The binder covers a patch of strands and loops on a DUF2461 family protein from Chitinophaga, a surface where aromatic side chains lie among charged and polar ones.

Target sequence: MGTFELNNTEMGMVRDAEWILTKNRIIDKVYGLFGALQEAMAAEPAIQALQKEYTQAPKISRGEQYEGLPYVILDYPRAFSRESIFACRTFFWWGRFFSITLHLAGESLEGYRTRLDGVQAALADAGWYACVQDDPWQHHFGHDNYRTVQSLTPAQWGSLVRKPFVKLAKQYDLEDWGNVIPVAVAQYAALLELLKGETV

Starting minibinder, 80 residues: LSTDPNRKYSKEDKREIFIMTKQLIDDNIDEYGEEQLDYVLGIEDDEELSDEEKEEKALSLSDEDARELYKLYLRQKKNQ

Modelled complex:
């Protein structure tokens, strides 16, 4: 039967331009929000302390279909090379959530690995999730991608810290829209200060 | 989704995966997907390569890097 036929609901939506125009305005507001967020991050002392290592400009990117839904990403601060990843990644997912993520791989991860071993309890108490999947590019918080650090045994945590990459993340309800900037800045700063201890 | 870590990729496999991946990224209007493609291909921020030049980079990938390209393809396909 016609896979291209519209039902009554779909016909009503295709005739209604306003929801598309509203979506476009909301995405524009997310770009503005992430622009303001990168400015607030750049003013944060914990971020400024890392700027000697980060030569890449902030980057805001979008996609129309992560699991079928639009999204916007801010990577800042960031340093991507074949040898190393350091990125603070803020994610907006239409109809789902905001998230913040610290993504470490290669030389950047090696510089933090001993410290990461030693801070499991602090990360657990602060409510961080750790990526348990082999694919570092998934953003959802399903149990096959993220688990709370609190739910991990010390042996499981040690295994995660020794993977080729480490990702630590938190998600926030879209209702937090009006407060997401100060929350994200504070959480990134706290995480980065926790990890700043002596590197070995 | 999982991929076989022992899979070998011919040059034709790499070309086909690149072409399908690029088409999905374009169809999905996925700027971040394009950034992931550039990263997998080893393209730096200050490099601007044509699609043909990116295809040539894909043909030169190791099996390990071709597997990463295939994972990107699978992510793009799942997103449709």
């Amino acid at each position: 039967m016609g896979t291209f036929e519209l039902n009554n609901t779909e016909m009503g939506m295709v005739r209604d331009a306003e929801w598309i125009l509203t979506k476009n305005r909301i995405i524009d507001k997310v770009y503005g929000l992430f622009g303001a967020l990168q400015e607030a991050m750049a003013a944060e002392p914990a971020i400024q302390a890392l700027q000697k290592e980060y030569t890449q400009a902030p980057k805001i990117s979008r996609g129309e279909q992560y699991e079928g839904l639009p999204y916007v990403i801010l990577d800042y601060p960031r340093a991507f090379s074949r040898e190393s990843i350091f990125a603070c990644r803020t994610f907006f997912w239409w109809g789902r959530f905001f998230s913040i993520t610290l993504h470490l791989a290669g030389e950047s991860l090696e510089g933090y690995r001993t410290r990461l071993d030693g801070v499991q309890a602090a990360l657990a108490d602060a409510g961080w999730y750790a990526c348990v999947q082999d694919d570092p590019w998934q953003h959802h918080f399903g149990h096959d991608n993220y688990r709370t650090v609190q739910s991990l045994t010390p042996a499981q945590w040690g295994s995660l810290v020794r993977k080729p990459f480490v990702k630590l993340a938190k998600q926030y309800d879209l209702e937090d829209w009006g407060n997401v900037i100060p929350v994200a800045v504070a959480q990134y700063a706290a995480l980065l200060e926790l990890l700043k201890g002596e590197t070995v | 989704l999982s991929t076989d870590p022992n899979r070998k990729y011919s040059k034709e496999d790499k070309r086909e995966i690149f072409i399908m991946t690029k088409q999905l990224i374009d169809d999905n209007i996925d700027e971040y997907g394009e950034e992931q493609l550039d990263y997998v291909l080893g393209i730096e921020d200050d490099e601007e390569l044509s699609d043909e030049e990116k295809e040539e980079k894909a043909l030169s990938l190791s099996d390990e890097d071709a597997r990463e390209l295939y994972k990107l393809y699978l992510r793009q396909k799942k997103n449709q």

All structures and effects on binding here are computed judgments, not measurements. Each design makes one substitution in the reference, meaning the best binder so far, which is initially the starting sequence.

What does R75K do in the binder's fourth helix?

Result: Predicted affinity falls. Arginine lies against target D135 and W137 and forms a salt bridge with D135. Lysine keeps only the W137 contact, suggesting that a positive charge alone does not secure the bridge. R75 stays.

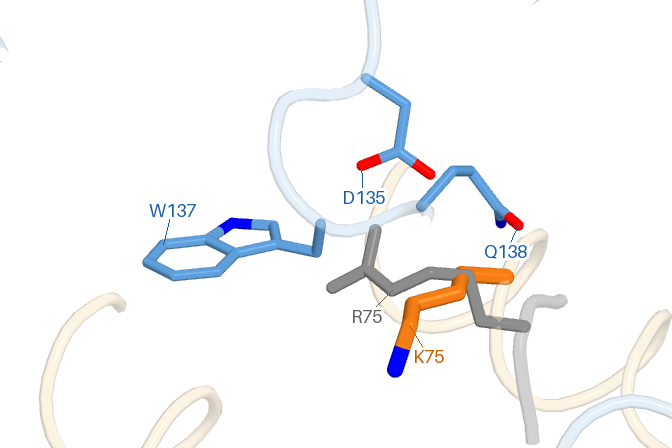
R75K beside target D135, W137 and Q138, with the old side chain in gray, the new one in orange and target residues in blue. Only one of the repeated predictions is pictured each time, with dashes for its possible hydrogen bonds; a bond that most other predictions lack is treated as absent in the text.

What follows from D45R, a charge reversal in a binder loop?

Result: The substitution is computed to be strongly unfavorable. Aspartate hydrogen-bonds to target Q56 and pairs with target R78, whereas the variant cannot be placed reliably on the target. Repulsion between the arginines is a plausible cause, and D45 is retained.

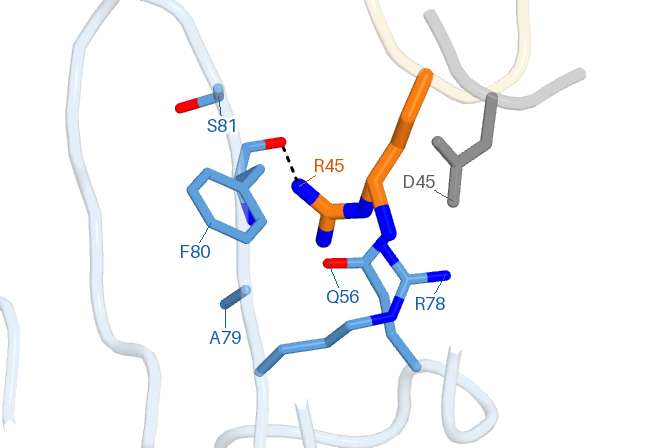
D45R near target Q56, R78 and F80.

How does E35M in the second helix affect the design?

Result: Predicted affinity rises, and this design becomes the reference. Glutamate forms a salt bridge with target K59 and a hydrogen bond with S61, but sits close to the target's negative D75. Methionine trades these for contact with target W137. Binder Y32 also gains contacts with target W137 and H139 and a backbone hydrogen bond to Y71, while losing one to R62. Less repulsion and more nonpolar packing probably outweigh the lost bonds.

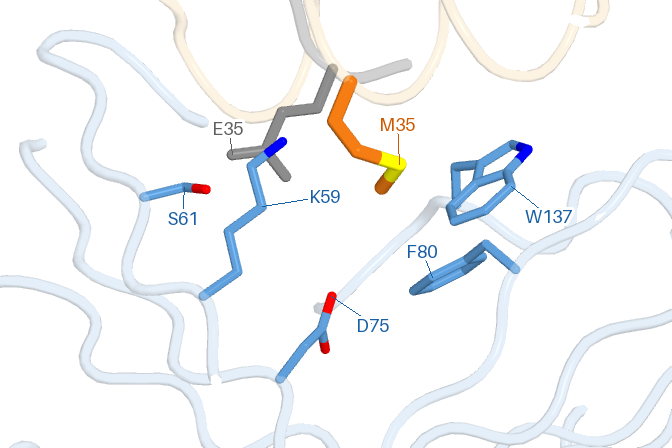
E35M among target K59, S61, D75 and W137.

What happens when R75Y puts an aromatic ring in the fourth helix?

Result: The modelled interaction gets much weaker, so R75 remains. Tyrosine rests against target Y66, W137 and Q138 but cannot form the salt bridge to D135. Among other shifts, binder Y32 loses hydrogen bonds to target Y71 and D75. The new packing seems a poor exchange for the charge pair.

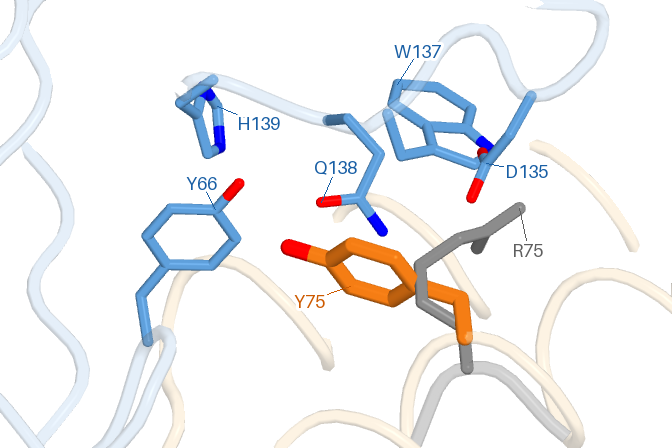
R75Y with target Y66, D135, W137 and Q138.

What comes of D30E, which lengthens an acidic side chain in the loop before the second helix?

Result: The substitution is computed to be unfavorable and is dropped. Glutamate keeps the hydrogen bond to target Y71 and adds others to the backbone of target E64 and Q65. However, binder I29 loses contact with E64, and binder Y32 loses its backbone bond to Y71. The longer side chain may gain its bonds at its neighbors' expense.

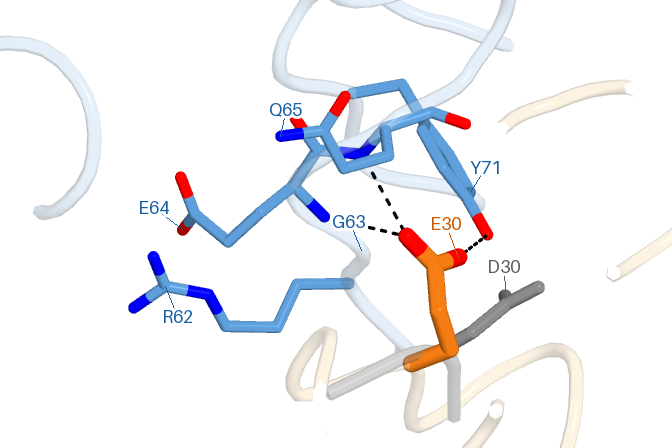
D30E beside target G63, E64, Q65 and Y71.

How does I29N fare in the same loop?

Result: The modelled interaction gets stronger, and N29 joins M35 in the reference. Isoleucine leans on target E64, while asparagine only grazes target R62, G63 and E64. The contacts do not explain the gain, though a polar side chain may suit these charged surroundings better.

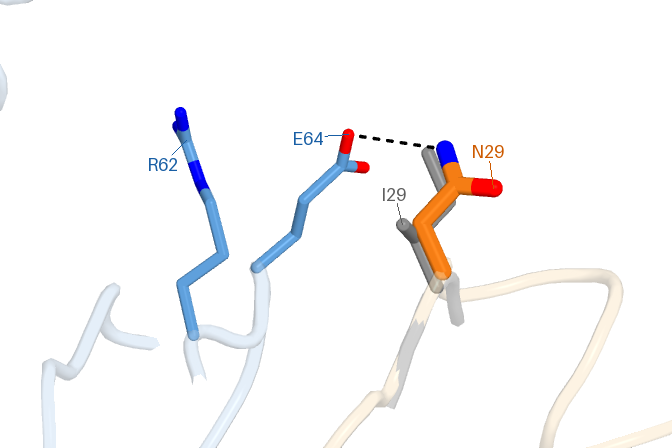
I29N near target R62 and E64.

What is the effect of N79K, near the end of the fourth helix?

Result: Predicted affinity falls sharply, and N79 is kept. Asparagine sits against target Y66 and hydrogen-bonds to the backbone of E67. Lysine gives up these contacts and merely brushes target Q65 and Y71, so the short amide appears to fit this target loop better.

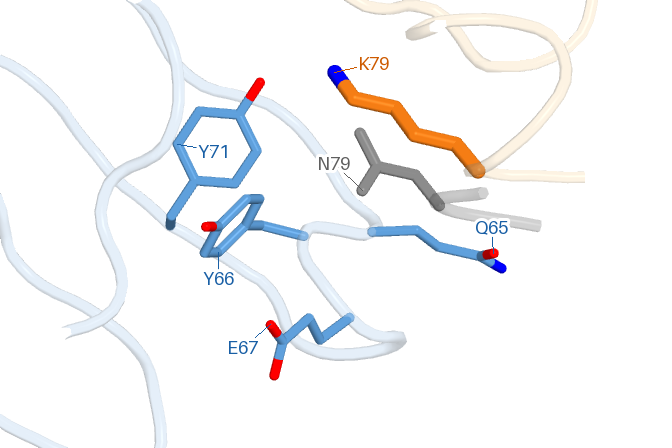
N79K with target Q65, Y66, E67 and Y71.

What does Y39H do in the second helix?

Result: This substitution is computed to be highly unfavorable and is set aside. Tyrosine nestles among target F80, I85 and W137 and hydrogen-bonds to the backbone of S81. Histidine retains only I85, probably because its smaller, more polar ring is a poor match for this hydrophobic patch.

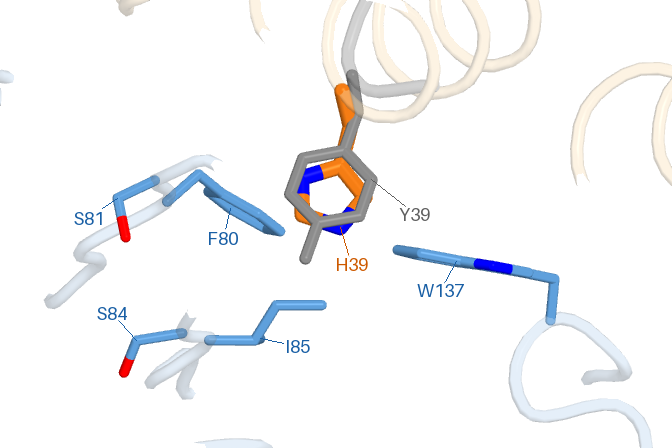
Y39H among target F80, S81, I85 and W137.

How does the design respond to N28P at the end of the first helix?

Result: The modelled interaction becomes far weaker, so N28 stays. Asparagine makes only glancing contact with target E64 and Q65 in the reference, yet the variant has no dependable predicted placement. Proline restricts the backbone and lacks an amide hydrogen, which may distort the turn into the next loop.

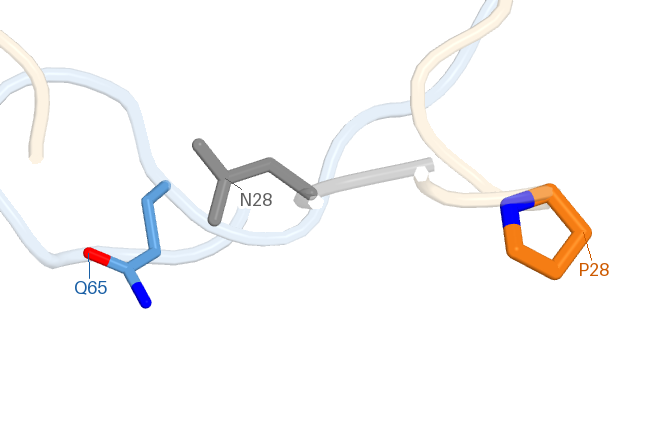
N28P near target Q65, with the variant laid onto the earlier design's pose.

What happens when Y39F removes a hydroxyl group in the second helix?

Result: Predicted affinity falls, leaving the reference unchanged. Phenylalanine still meets target F80, I85 and W137, and touches S81 without the hydrogen bond. Elsewhere, binder M35 parts from target W137, and binder Y32 loses its contact with target H139 and its backbone bond to Y71. The cost may come from keeping a bulky ring without the bond that positions it.

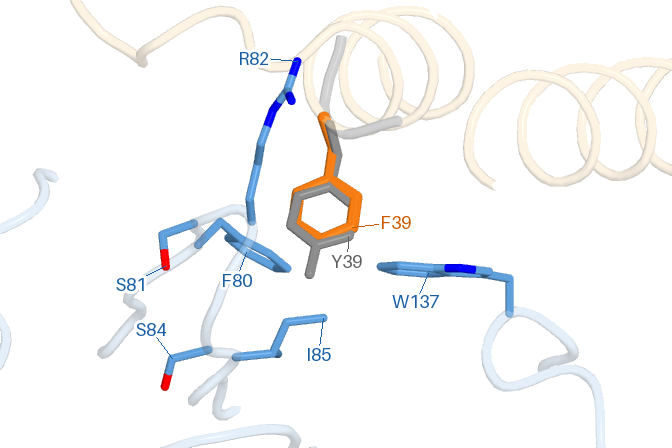
Y39F with target F80, S81, I85 and W137.

What does adding a long side chain with G33R do in the second helix?

Result: There is a large drop in predicted affinity, and G33 is retained. Glycine lies just within reach of target Y71, and arginine only skims Y71 and W137. Binder Y32 loses hydrogen bonds to target Y71 and D75, and binder M35 loses W137, suggesting that the added bulk displaces its neighbors.

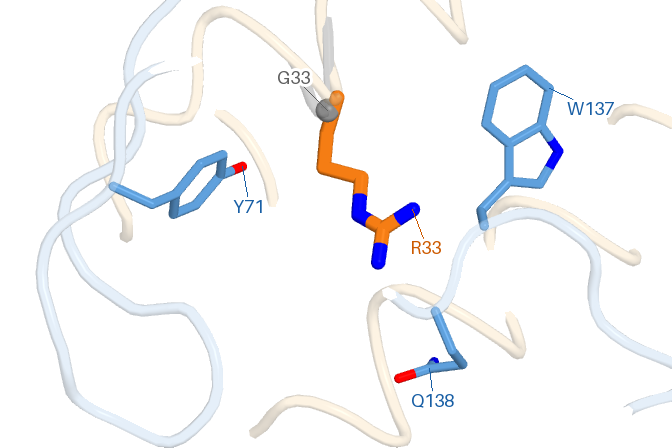
G33R near target Y71, W137 and Q138.

How does G42D fare in the loop after the second helix?

Result: The modelled interaction weakens, so G42 stays. Aspartate turns a faint contact with target R82 into a closer one, and the backbone of binder V40 gains a hydrogen bond to R82. These gains seem outweighed by losses elsewhere, as binder Y32 again gives up its bonds to target Y71 and D75, and binder M35 leaves W137.

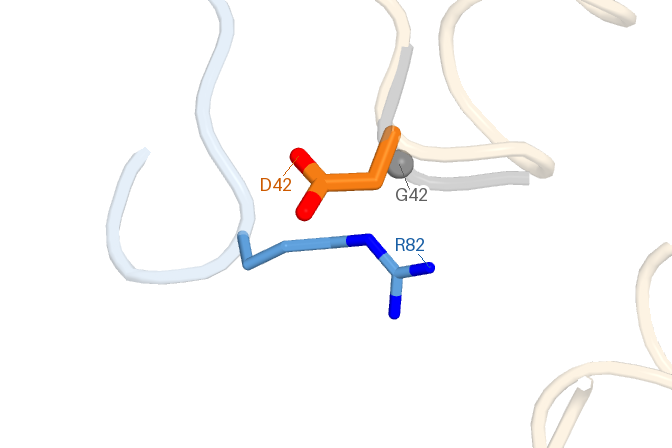
G42D beside target R82.

What follows from E44A in that same loop?

Result: The substitution is computed to be unfavorable and is not kept. Glutamate hardly reaches target F80, and alanine makes no consistent contact, so local contacts do not explain the outcome. The effect may be indirect, since binder Y32 and M35 both lose interactions with the target.

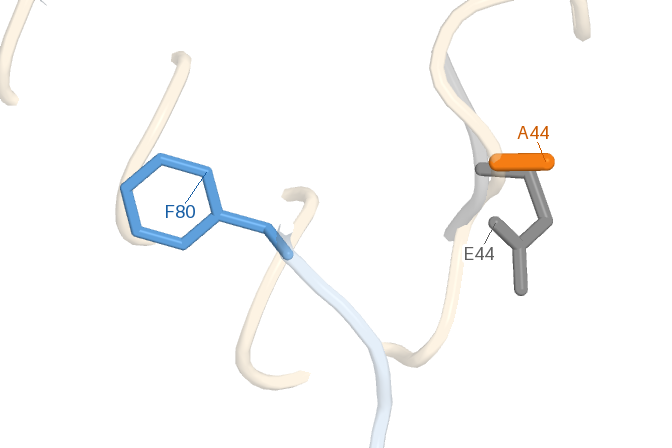
E44A near target F80.

What is the effect of Y32Q in the second helix?

Result: Predicted affinity is about the same, and the reference keeps Y32. Tyrosine contacts target S61, Y71, I73, W137 and H139 and hydrogen-bonds to D75 and R89. Glutamine covers less surface, but keeps the bonds to R89 and Y71, stays against I73 and adds a bond to S61. A well-placed polar side chain can apparently stand in for the ring.

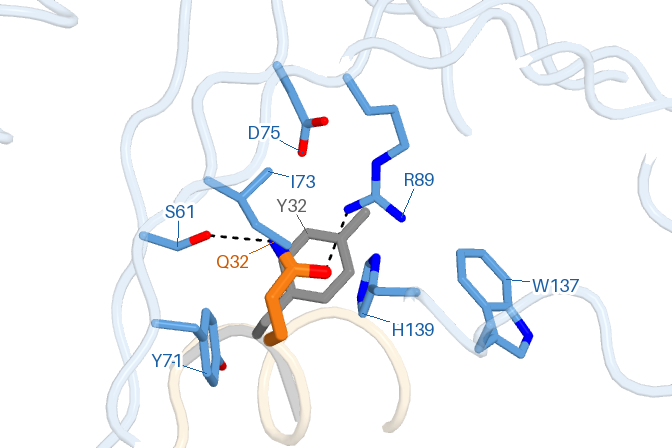
Y32Q among target S61, Y71, I73, D75 and R89.

What does R75K do now that the reference carries M35 and N29?

Result: Predicted affinity falls steeply, and R75 remains. This time lysine keeps the salt bridge to target D135 but loses W137, as does binder M35, while binder Y32 loses bonds to target Y71 and D75. Taken together, the designs at this position suggest that arginine's long side chain and flat, charged tip let it hold D135 and W137 at once.

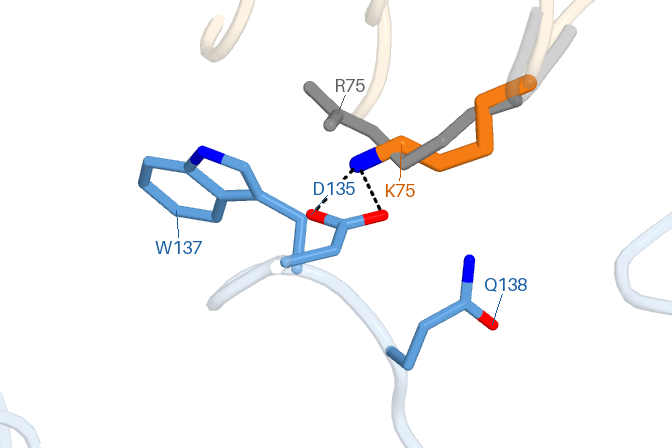
R75K with target D135, W137 and Q138.

How does Y39L, an aliphatic replacement in the second helix, affect the design?

Result: The substitution is computed to be favorable and enters the reference. Leucine fits against target F80, S81 and W137, giving up I85 and the hydrogen bond to S81. The backbones of binder V40 and L41 now hydrogen-bond to target R82, and binder D65 lies closer against it. The S81 bond is thus dispensable, and a compact nonpolar side chain may let the helix settle in a way the rings do not.

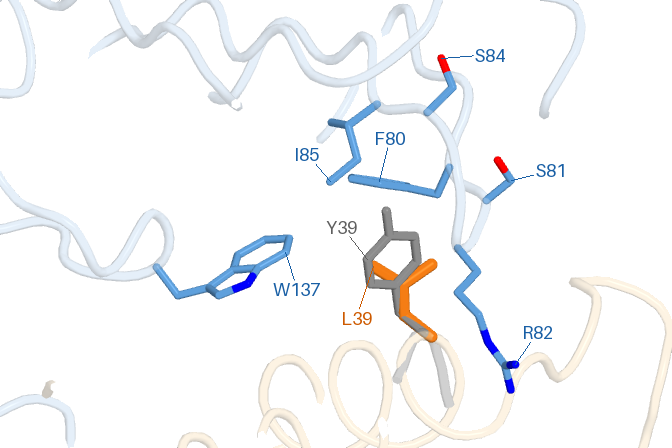
Y39L among target F80, S81, R82 and W137.

What comes of T3V, near the binder's amino terminus?

Result: The modelled interaction is essentially unchanged, and T3 is kept. Neither threonine nor valine makes lasting contact with the target, consistent with a position outside the interface.

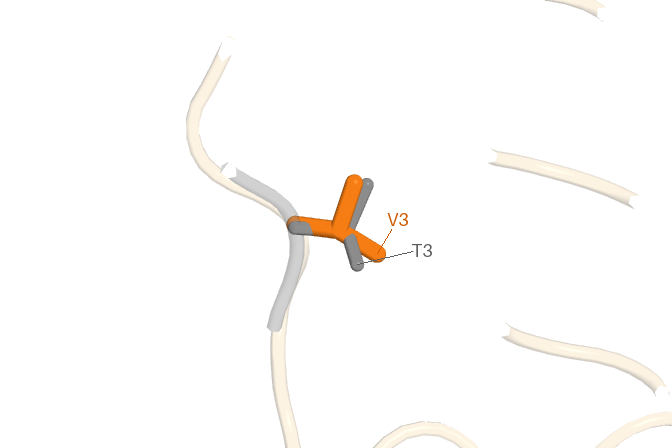
T3V, with no target residue close enough to be drawn.

How does Q36M fare in the second helix?

Result: Predicted affinity falls, so Q36 stays. Both side chains touch target W137, but with methionine, binder D30 no longer rests against target Y71, and binder Y32 loses its backbone bond to Y71 and its packing against target D75. Methionine appears to unsettle its neighbors without finding a new partner.

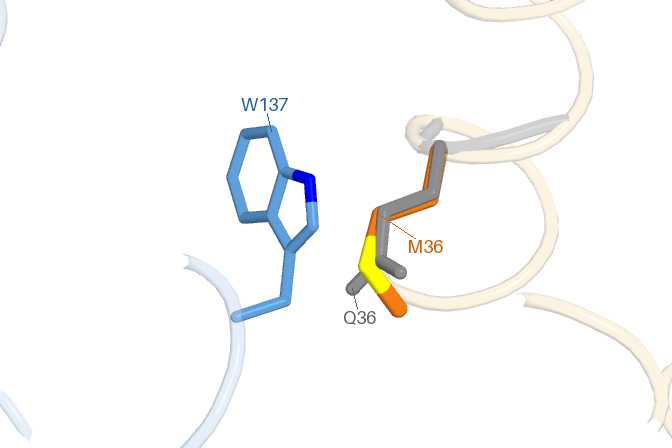
Q36M beside target W137.

The best design overall combines I29N, E35M and Y39L. Its predicted interaction is far stronger than that of the starting binder, and its interface is modelled with confidence.

Final sequence: LSTDPNRKYSKEDKREIFIMTKQLIDDNNDEYGEMQLDLVLGIEDDEELSDEEKEEKALSLSDEDARELYKLYLRQKKNQ

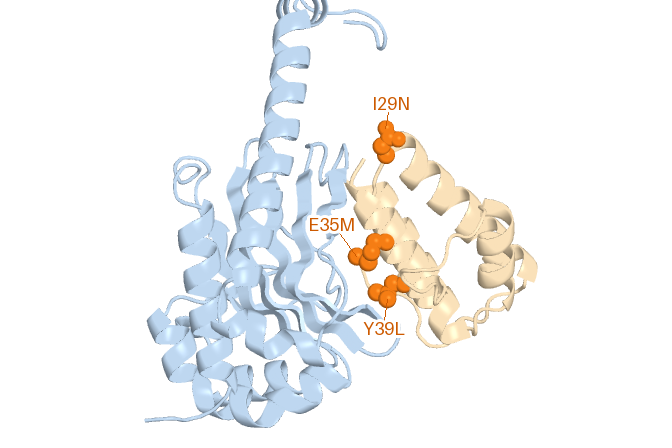
The whole final complex, with the target in pale blue, the binder in pale orange and the side chains changed by I29N, E35M and Y39L as orange spheres.

On this target, the predictions favor a binder that gathers side chains around target W137 and flanks them with matched charges. Binder position 35 does better with methionine than with an acid near target D75, and position 39 does better with leucine than with any ring tried against target F80 and W137. Arginine is preferred at binder position 75, where it engages both D135 and W137, and aspartate at 45, facing target Q56 and R78. Binder E31 and D65 also contact target R62 and R82 respectively, though neither is varied here.

The predictions also favor short polar side chains at binder positions 28, 29, 30 and 79, glutamine at 36, and a hydrogen-bonding side chain at 32, where tyrosine and glutamine do about equally well. They argue against proline at 28, arginine at 33 or 45, aspartate at 42 and alanine at 44, and more generally against extra local contacts that cost binder Y32 and M35 their own hold on the target.